The target was an AsnC family transcriptional regulator from Actinomycetes, possibly a single domain of it: MSRLDRTDARLLLALCDAPRATGVQLATLLGMARNTVQARMSRWEEQRVLAPVDRCVSPRDLGYPLQAFVTAVVDQHRLEDVIEHLRDIAEVVEVVGISGAADLHIGVVAVDADDLYRVAGLILAVPGIERTTVSVAMRDAIPYRTRPLLERIAEEH

The starting design was this 64-residue minibinder: HRKVPVVQFYRDGVLANVFLVVDENGKVQGLIIERYRTDVKRNDEEPFEIFKKTLREFDEYRKQ

Predicted starting complex, target first:
């Protein structure tokens, strides 16, 4: 099976609970052969199962506690140029193409409200962006997570 | 939730419409700023000051 299986999910859940665990420690904890654990972890690396560590660093801890979501209407003939310009804005932490009334969903972080206004200005200034709607995040009700899916897979037969 | 208009202004070639998002109990749940490129060159100073004040007050409110 090329996708993650029950064994992978059990190992990954153990890592969620003990992020500094070594392959040897994981093998002991789960009653697995050390070579099996190492092979799984190597395959995760090859298949890029785990995102780079910066994906795990909270913007708040970097000094950017304000989060906003920007949707943008874009001239479709310029879409790739827009994405390249957005890539150069450090406070833009994600860009996702969407369908509907807007073309892009843009995740933004900022130091404070004045900083957010500055960043929103940089985004709207990108040639090819015609309008934006900035929605300031009020609370992080459910942070990004995959743990419930890992738990489901870990309990499969 | 409903959008409650707060202020509209032109600044630096942009039209901005600012809304608070309010739930059925009247509590503020968010802030939305719609921004459009425009050929209008004027800068609305008083509305921009109102916007800045609103943005700062919202930022303080959300930290509680």
């Amino acid at each position: 099976m090329s996708r993650l299986d029950r064994t992978d999910a059990r190992l990954l859940l153990a890592l969620c609970d003990a992020p500094r665990a070594t392959g040897v420690q994981l093998a002991t904890l789960l009653g697995m052969a050390r070579n099996t654990v190492q092979a799984r972890m190597s395959r995760w690396e090859e298949q890029r199962v785990l995102a780079p560590v910066d994906r795990c660093v909270s913007p708040r801890d970097l000094g950017y506690p304000l989060q906003a979501f920007v949707t943008a209407v874009v001239d479709q003939h310029r879409l790739e140029d827009v994405i390249e310009h957005l890539r150069d804005i450090a406070e833009v932490v994600e860009v996702v193409g969407i369908s509907g009334a807007a073309d892009l969903h843009i995740g933004v972080v900022a130091v404070d409200a004045d900083d957010l206004y500055r960043v929103a200005g940089l985004i709207l200034a990108v040639p090819g962006i015609e309008r934006t709607t900035v929605s300031v995040a009020m609370r992080d009700a459910i942070p990004y997570r995959t743990r419930p899916l890992l738990e489901r897979i870990a309990e499969e037969h | 939730h409903r959008k409650v208009p707060v202020v509209q202004f032109y600044r630096d070639g942009v039209l901005a419409n600012v809304f608070l998002v309010v739930d059925e109990n009247g509590k503020v749940q968010g802030l939305i700023i719609e921004r459009y490129r425009t050929d209008v060159k004027r800068n609305d100073e008083e509305p921009f000051e109102i916007f800045k004040k609103t943005l700062r007050e919202f930022d303080e409110y959300r930290k509680q």

Every structure and binding effect described here was computed, and none was measured.

At the site, the binder's third strand lay alongside a target strand, making backbone hydrogen bonds to Thr132, Val134 and Val136, and reached toward the target's Leu124 and the loop beyond it. The binder's helix covered the target's Ala113, Tyr117, Met138 and Leu66. Each mutant was built on the best design so far, which we will call the baseline.

The first mutant had lysine in place of the binder's Arg37, which touched the target's Leu124 and Ala125 and hydrogen-bonded to their backbone and that of Val126 and Ile129. With lysine swapped in, the design ended up a stronger binder in the prediction, and it became the baseline. Lys37 lost its contacts with Ala125 but kept the others. Its compact ammonium group may have suited this cluster of backbone oxygens, though the contacts alone did not explain the gain.

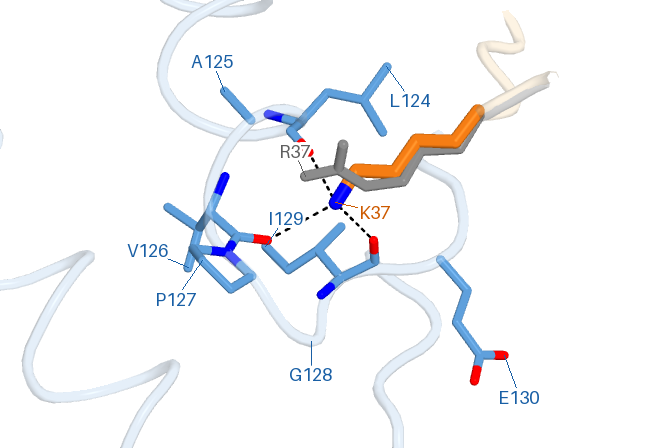
Lysine (orange) in place of Arg37 (gray), with the target's Leu124 through Glu130 in blue. Dashes in these pictures mark polar contacts in a single prediction; the description keeps to bonds found in a majority of the models.

Next came tryptophan in place of Arg62, on the binder's helix, where the arginine rested against the target's Leu66 and Met138. Relative to the baseline, this mutant was predicted to bind worse, so Arg62 stayed. The complex could not be modelled reliably, leaving no new contacts to inspect. A large, rigid ring system may have been hard to fit where a flexible chain had been.

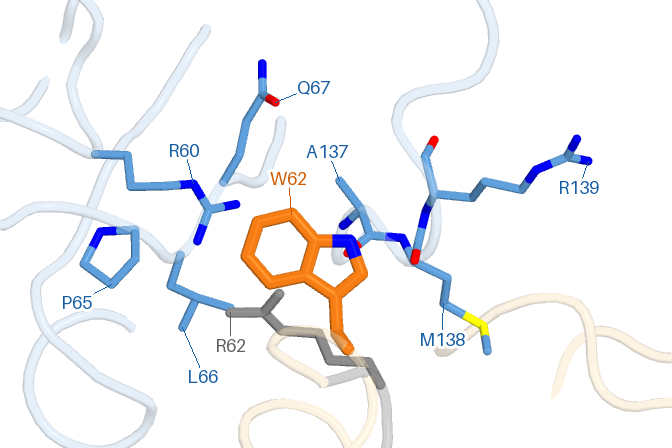
Tryptophan in place of Arg62, near the target's Pro65, Leu66 and Met138.

Back on the third strand, leucine in place of Lys37 changed the side chain that hydrogen-bonded to the target backbone at Leu124, Val126 and Ile129. This yielded a binder expected to grip the target less firmly than the baseline, and lysine was kept. No trustworthy bound structure emerged, but a leucine side chain cannot donate hydrogen bonds, so their loss was a likely cause.

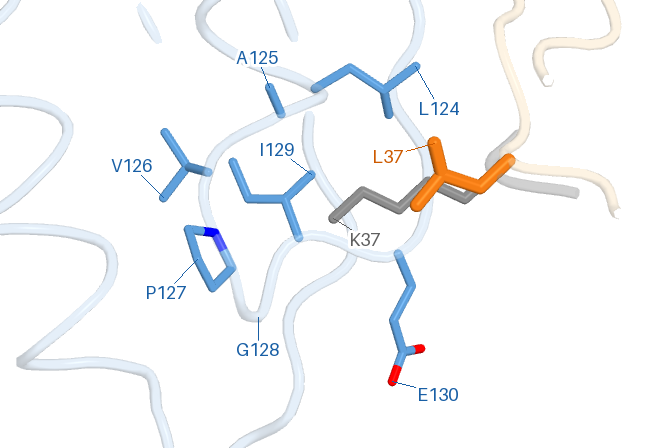
Leucine in place of Lys37, beside the target's Leu124, Val126 and Ile129.

Another mutant put glutamate in place of Arg62, reversing the charge next to the target's Leu66 and Met138. Given this substitution, the mutant was expected to fall short of the baseline, and it was set aside. Its placement on the target was also uncertain. Glutamate may have been too short to cover those hydrophobic residues, although the charge could have mattered too.

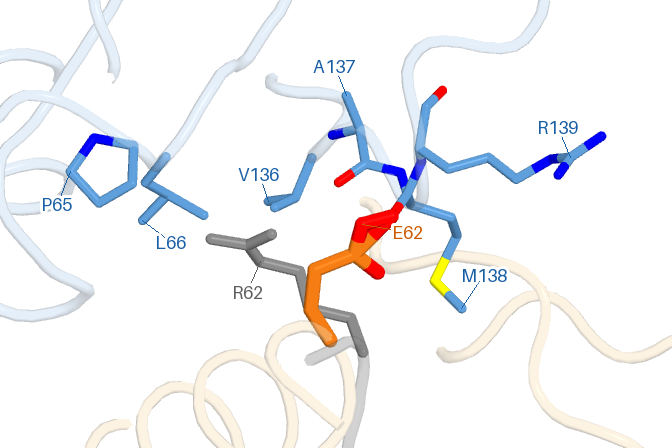
Glutamate in place of Arg62, with the target's Pro65, Leu66 and Met138.

Then came glutamine in place of Arg35, a third-strand residue that touched the target's Leu124 and hydrogen-bonded to the backbone of Ala120. Predicted affinity turned out higher, and Gln35 joined the baseline. It kept the Leu124 contact and the backbone pairing with the target's Thr132. The bond to Ala120 disappeared, as did a salt bridge from the binder's Arg56 to the target's Asp114. Those losses did not explain an improvement, but a neutral side chain may have been cheaper to shield from water here.

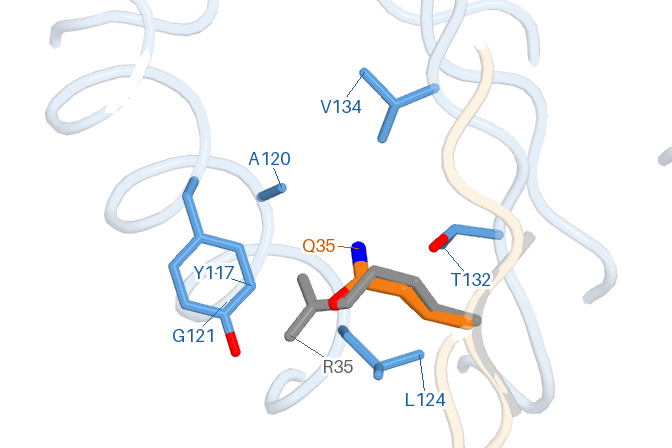
Glutamine in place of Arg35, among the target's Ala120, Leu124 and Thr132.

The next substitution was isoleucine in place of Leu31, a third-strand residue that met the target's Val136 through both backbone and side chain. The model suggested that this mutant might well bind much as before, and the baseline kept leucine. Isoleucine preserved both interactions, as one might expect of so similar a residue. Added contacts elsewhere, including the restored salt bridge from the binder's Arg56, brought no evident benefit.

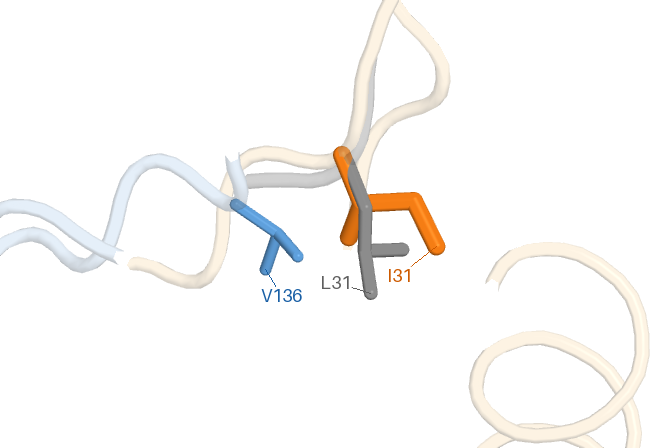
Isoleucine in place of Leu31, next to the target's Val136.

On the helix, phenylalanine in place of Arg62 again altered the residue lying against the target's Leu66 and Met138. With the ring swapped in, the design ended up a weaker predicted binder, so arginine remained. Phe62 touched Met138 but not Leu66. Elsewhere, the binder's Gln35 gained a hydrogen bond to the target's Thr132, while its Lys37 lost those to the target's Leu124 and Val126. Taken with tryptophan and glutamate, this suggested that position 62 suited a long, flexible, perhaps positive side chain.

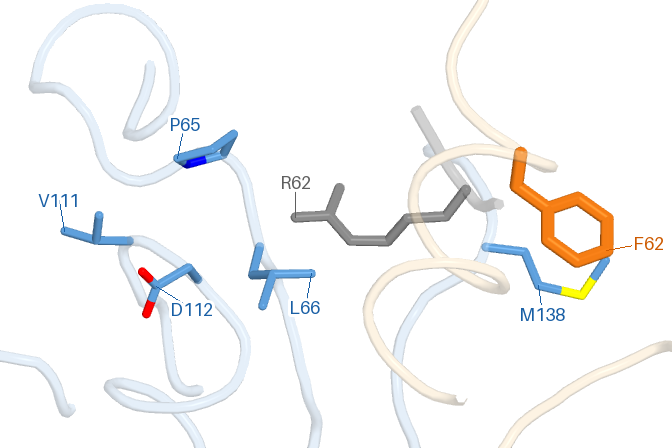
Phenylalanine in place of Arg62, near the target's Leu66, Asp112 and Met138.

Arginine in place of Tyr36 changed a third-strand residue that lay against the target's Arg131. Relative to the baseline, the mutant was predicted to bind better, and Arg36 was carried forward. It lay against the same Arg131, despite their like charges, so the contacts offered no clear explanation. A flexible polar chain may simply have suited the spot better than an aromatic ring.

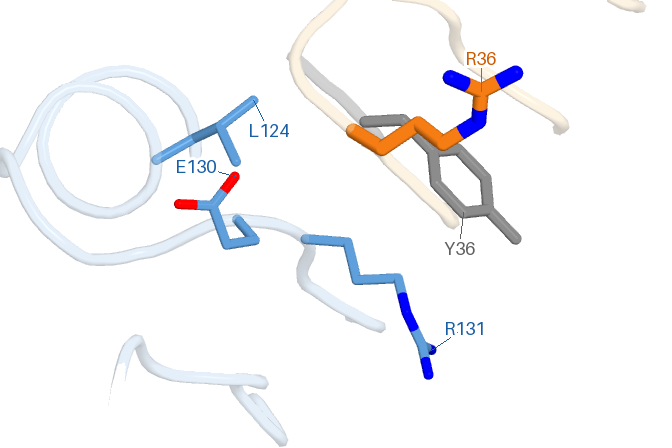
Arginine in place of Tyr36, with the target's Leu124, Glu130 and Arg131.

On the binder's second strand, isoleucine in place of Val14 added a carbon to a side chain touching the target's Leu124. That yielded a binder computed to hold the target less firmly than the baseline, and valine stayed. Ile14 still touched Leu124. Elsewhere, the binder's Arg56 gained its salt bridge and its Asp59 lost contact with the target's Asp112. The extra bulk may have crowded Leu124, though the contacts did not establish that.

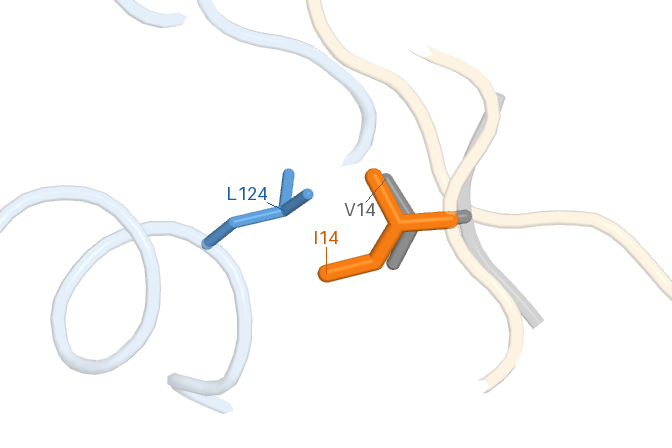
Isoleucine in place of Val14, beside the target's Leu124.

Next was methionine in place of Lys52, a helix residue that only grazed the target's Asp114. This mutant was expected to surpass the baseline in binding, and Met52 was adopted. Methionine settled against the target's Asp114 and Tyr117. The binder's Ile33 also picked up the target's Val134, and its Arg56 touched the target's Ala113 and bridged to Asp114. Meanwhile the binder's Asp59 lost contact with Ala113 and the like-charged Asp112. A nonpolar chain against the tyrosine plausibly helped, perhaps along with these wider adjustments.

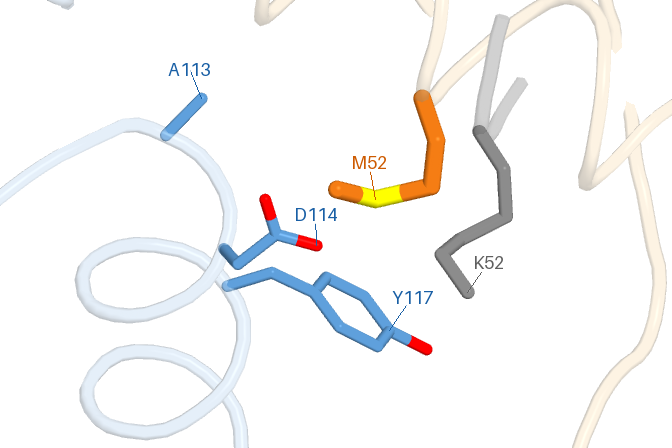
Methionine in place of Lys52, with the target's Ala113, Asp114 and Tyr117.

Serine in place of Ala16 added a hydroxyl to the binder's second strand, at a position with no consistent target contact. Computed affinity turned out essentially unchanged, and alanine was retained. Serine made no lasting contact either, which probably explained why it mattered so little.

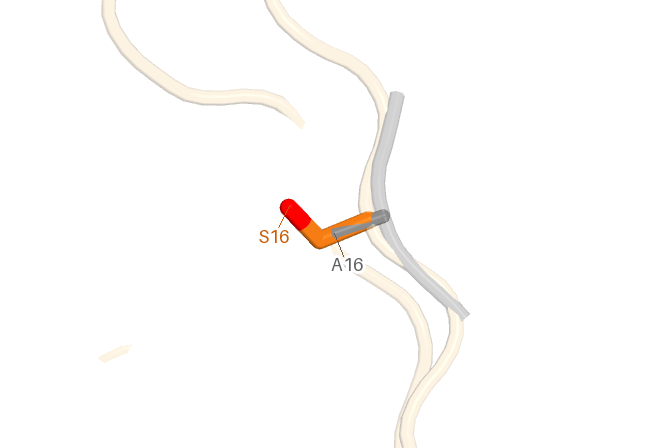
Serine in place of Ala16, with no target residue close enough to be drawn.

Then came phenylalanine in place of Gln35, whose only steady contact in this baseline was its backbone pairing with the target's Thr132. By prediction, this mutant might well bind just as before, so glutamine stayed. The pairing survived, and the ring nestled among the target's Tyr117, Ala120, Leu124 and Val134. A fuller set of contacts therefore did not guarantee a gain. Being rid of arginine may have mattered more here than filling the space.

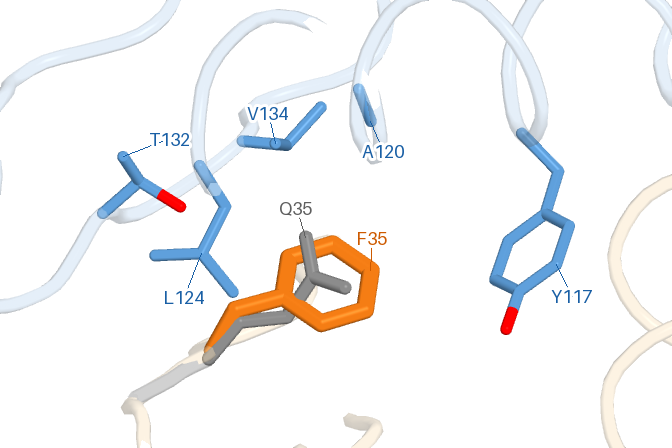
Phenylalanine in place of Gln35, among the target's Tyr117, Ala120, Leu124 and Val134.

In a binder loop, glutamate in place of Arg42 reversed a charge that had no stable partner on the target. With glutamate swapped in, the design ended up with predicted binding much like the baseline's, and the substitution was not kept. Glu42 found no regular partner either, and was probably too remote for its charge to count.

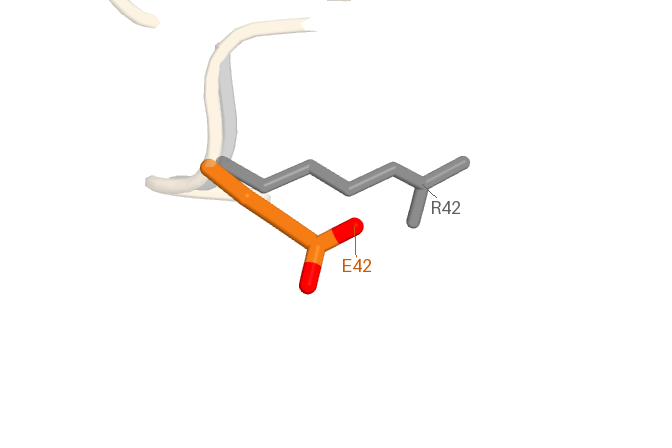
Glutamate in place of Arg42, with no target residue near enough to show.

Glutamate in place of Arg36 made the same reversal at a binder residue lying against the target's Arg131. Relative to the baseline, it was predicted to bind about the same, so Arg36 remained. Glutamate touched Arg131 too, but no salt bridge appeared. Since either charge served, the earlier gain over tyrosine probably reflected flexibility or polarity more than the sign of the charge.

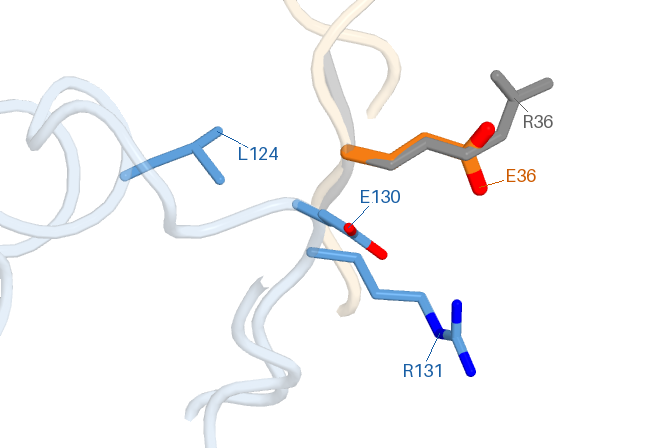
Glutamate in place of Arg36, near the target's Leu124, Glu130 and Arg131.

Another mutant had lysine in place of Leu31, which paired with the backbone of the target's Val136 and leaned on that residue. This yielded a binder expected to grip far less firmly than the baseline, and leucine was kept. The backbone hydrogen bond survived, but the side-chain contact was gone. Since isoleucine had been tolerated, the likely trouble was putting a charge where a hydrophobic group was needed.

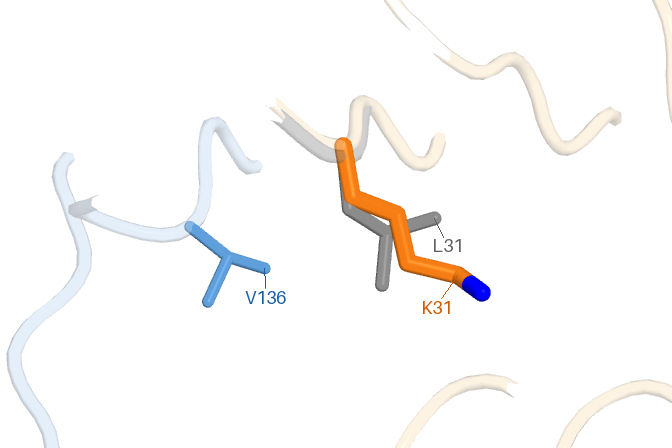
Lysine in place of Leu31, next to the target's Val136.

One step along the strand, leucine in place of Gly30 added a side chain where the binder had only brushed the target's Val136 and Met138. This mutant was expected to fall short of the baseline, so glycine stayed. Leu30 made only faint contact with Val136 and none with Met138. There may have been little room for it, or the strand may have needed glycine's backbone freedom.

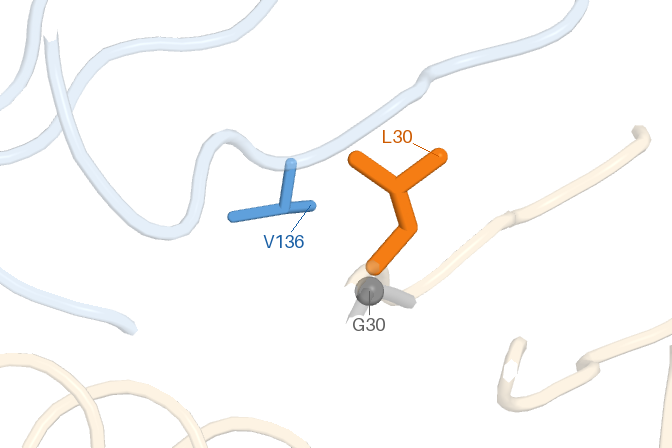
Leucine in place of Gly30, beside the target's Val136.

The best design overall thus carried Gln35, Arg36, Lys37 and Met52. Its interface was modelled with confidence, and it was predicted to bind far better than the starting design.

Its sequence was: HRKVPVVQFYRDGVLANVFLVVDENGKVQGLIIEQRKTDVKRNDEEPFEIFMKTLREFDEYRKQ

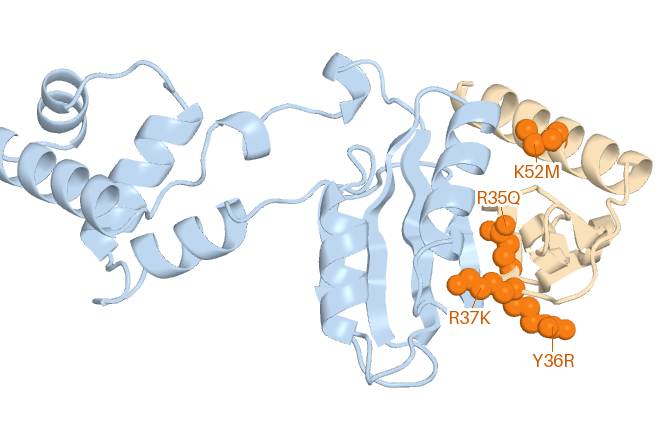
The whole final complex, with the target in pale blue, the binder in pale orange and the side chains that differ from the start as orange spheres.

So what did this target want from a binder? The predictions favored a strand paired through binder positions 31, 33 and 35 with the backbone of the target's Val136, Val134 and Thr132. Along that strand, they favored leucine or isoleucine at 31, neutral glutamine or phenylalanine at 35, and a flexible polar residue of either charge at 36. At 37 they preferred lysine, donating hydrogen bonds to the target backbone at Leu124, Val126 and Ile129.

On the binder's helix, they favored methionine at 52 against the target's Tyr117, and arginine at 62 across the target's Leu66 and Met138, where in the best design it also hydrogen-bonded to the backbone of Pro65. The binder's Phe48, Phe51, Leu55, Phe58 and Tyr61 completed the hydrophobic face, though they were never varied. The salt bridge from its Arg56 came and went without tracking the outcomes.

The predictions argued against extra bulk at binder positions 14 and 30, leucine at 37, and aromatic rings or glutamate at 62. Above all, they argued against lysine at 31, where the target's Val136 appeared to need a hydrophobic partner.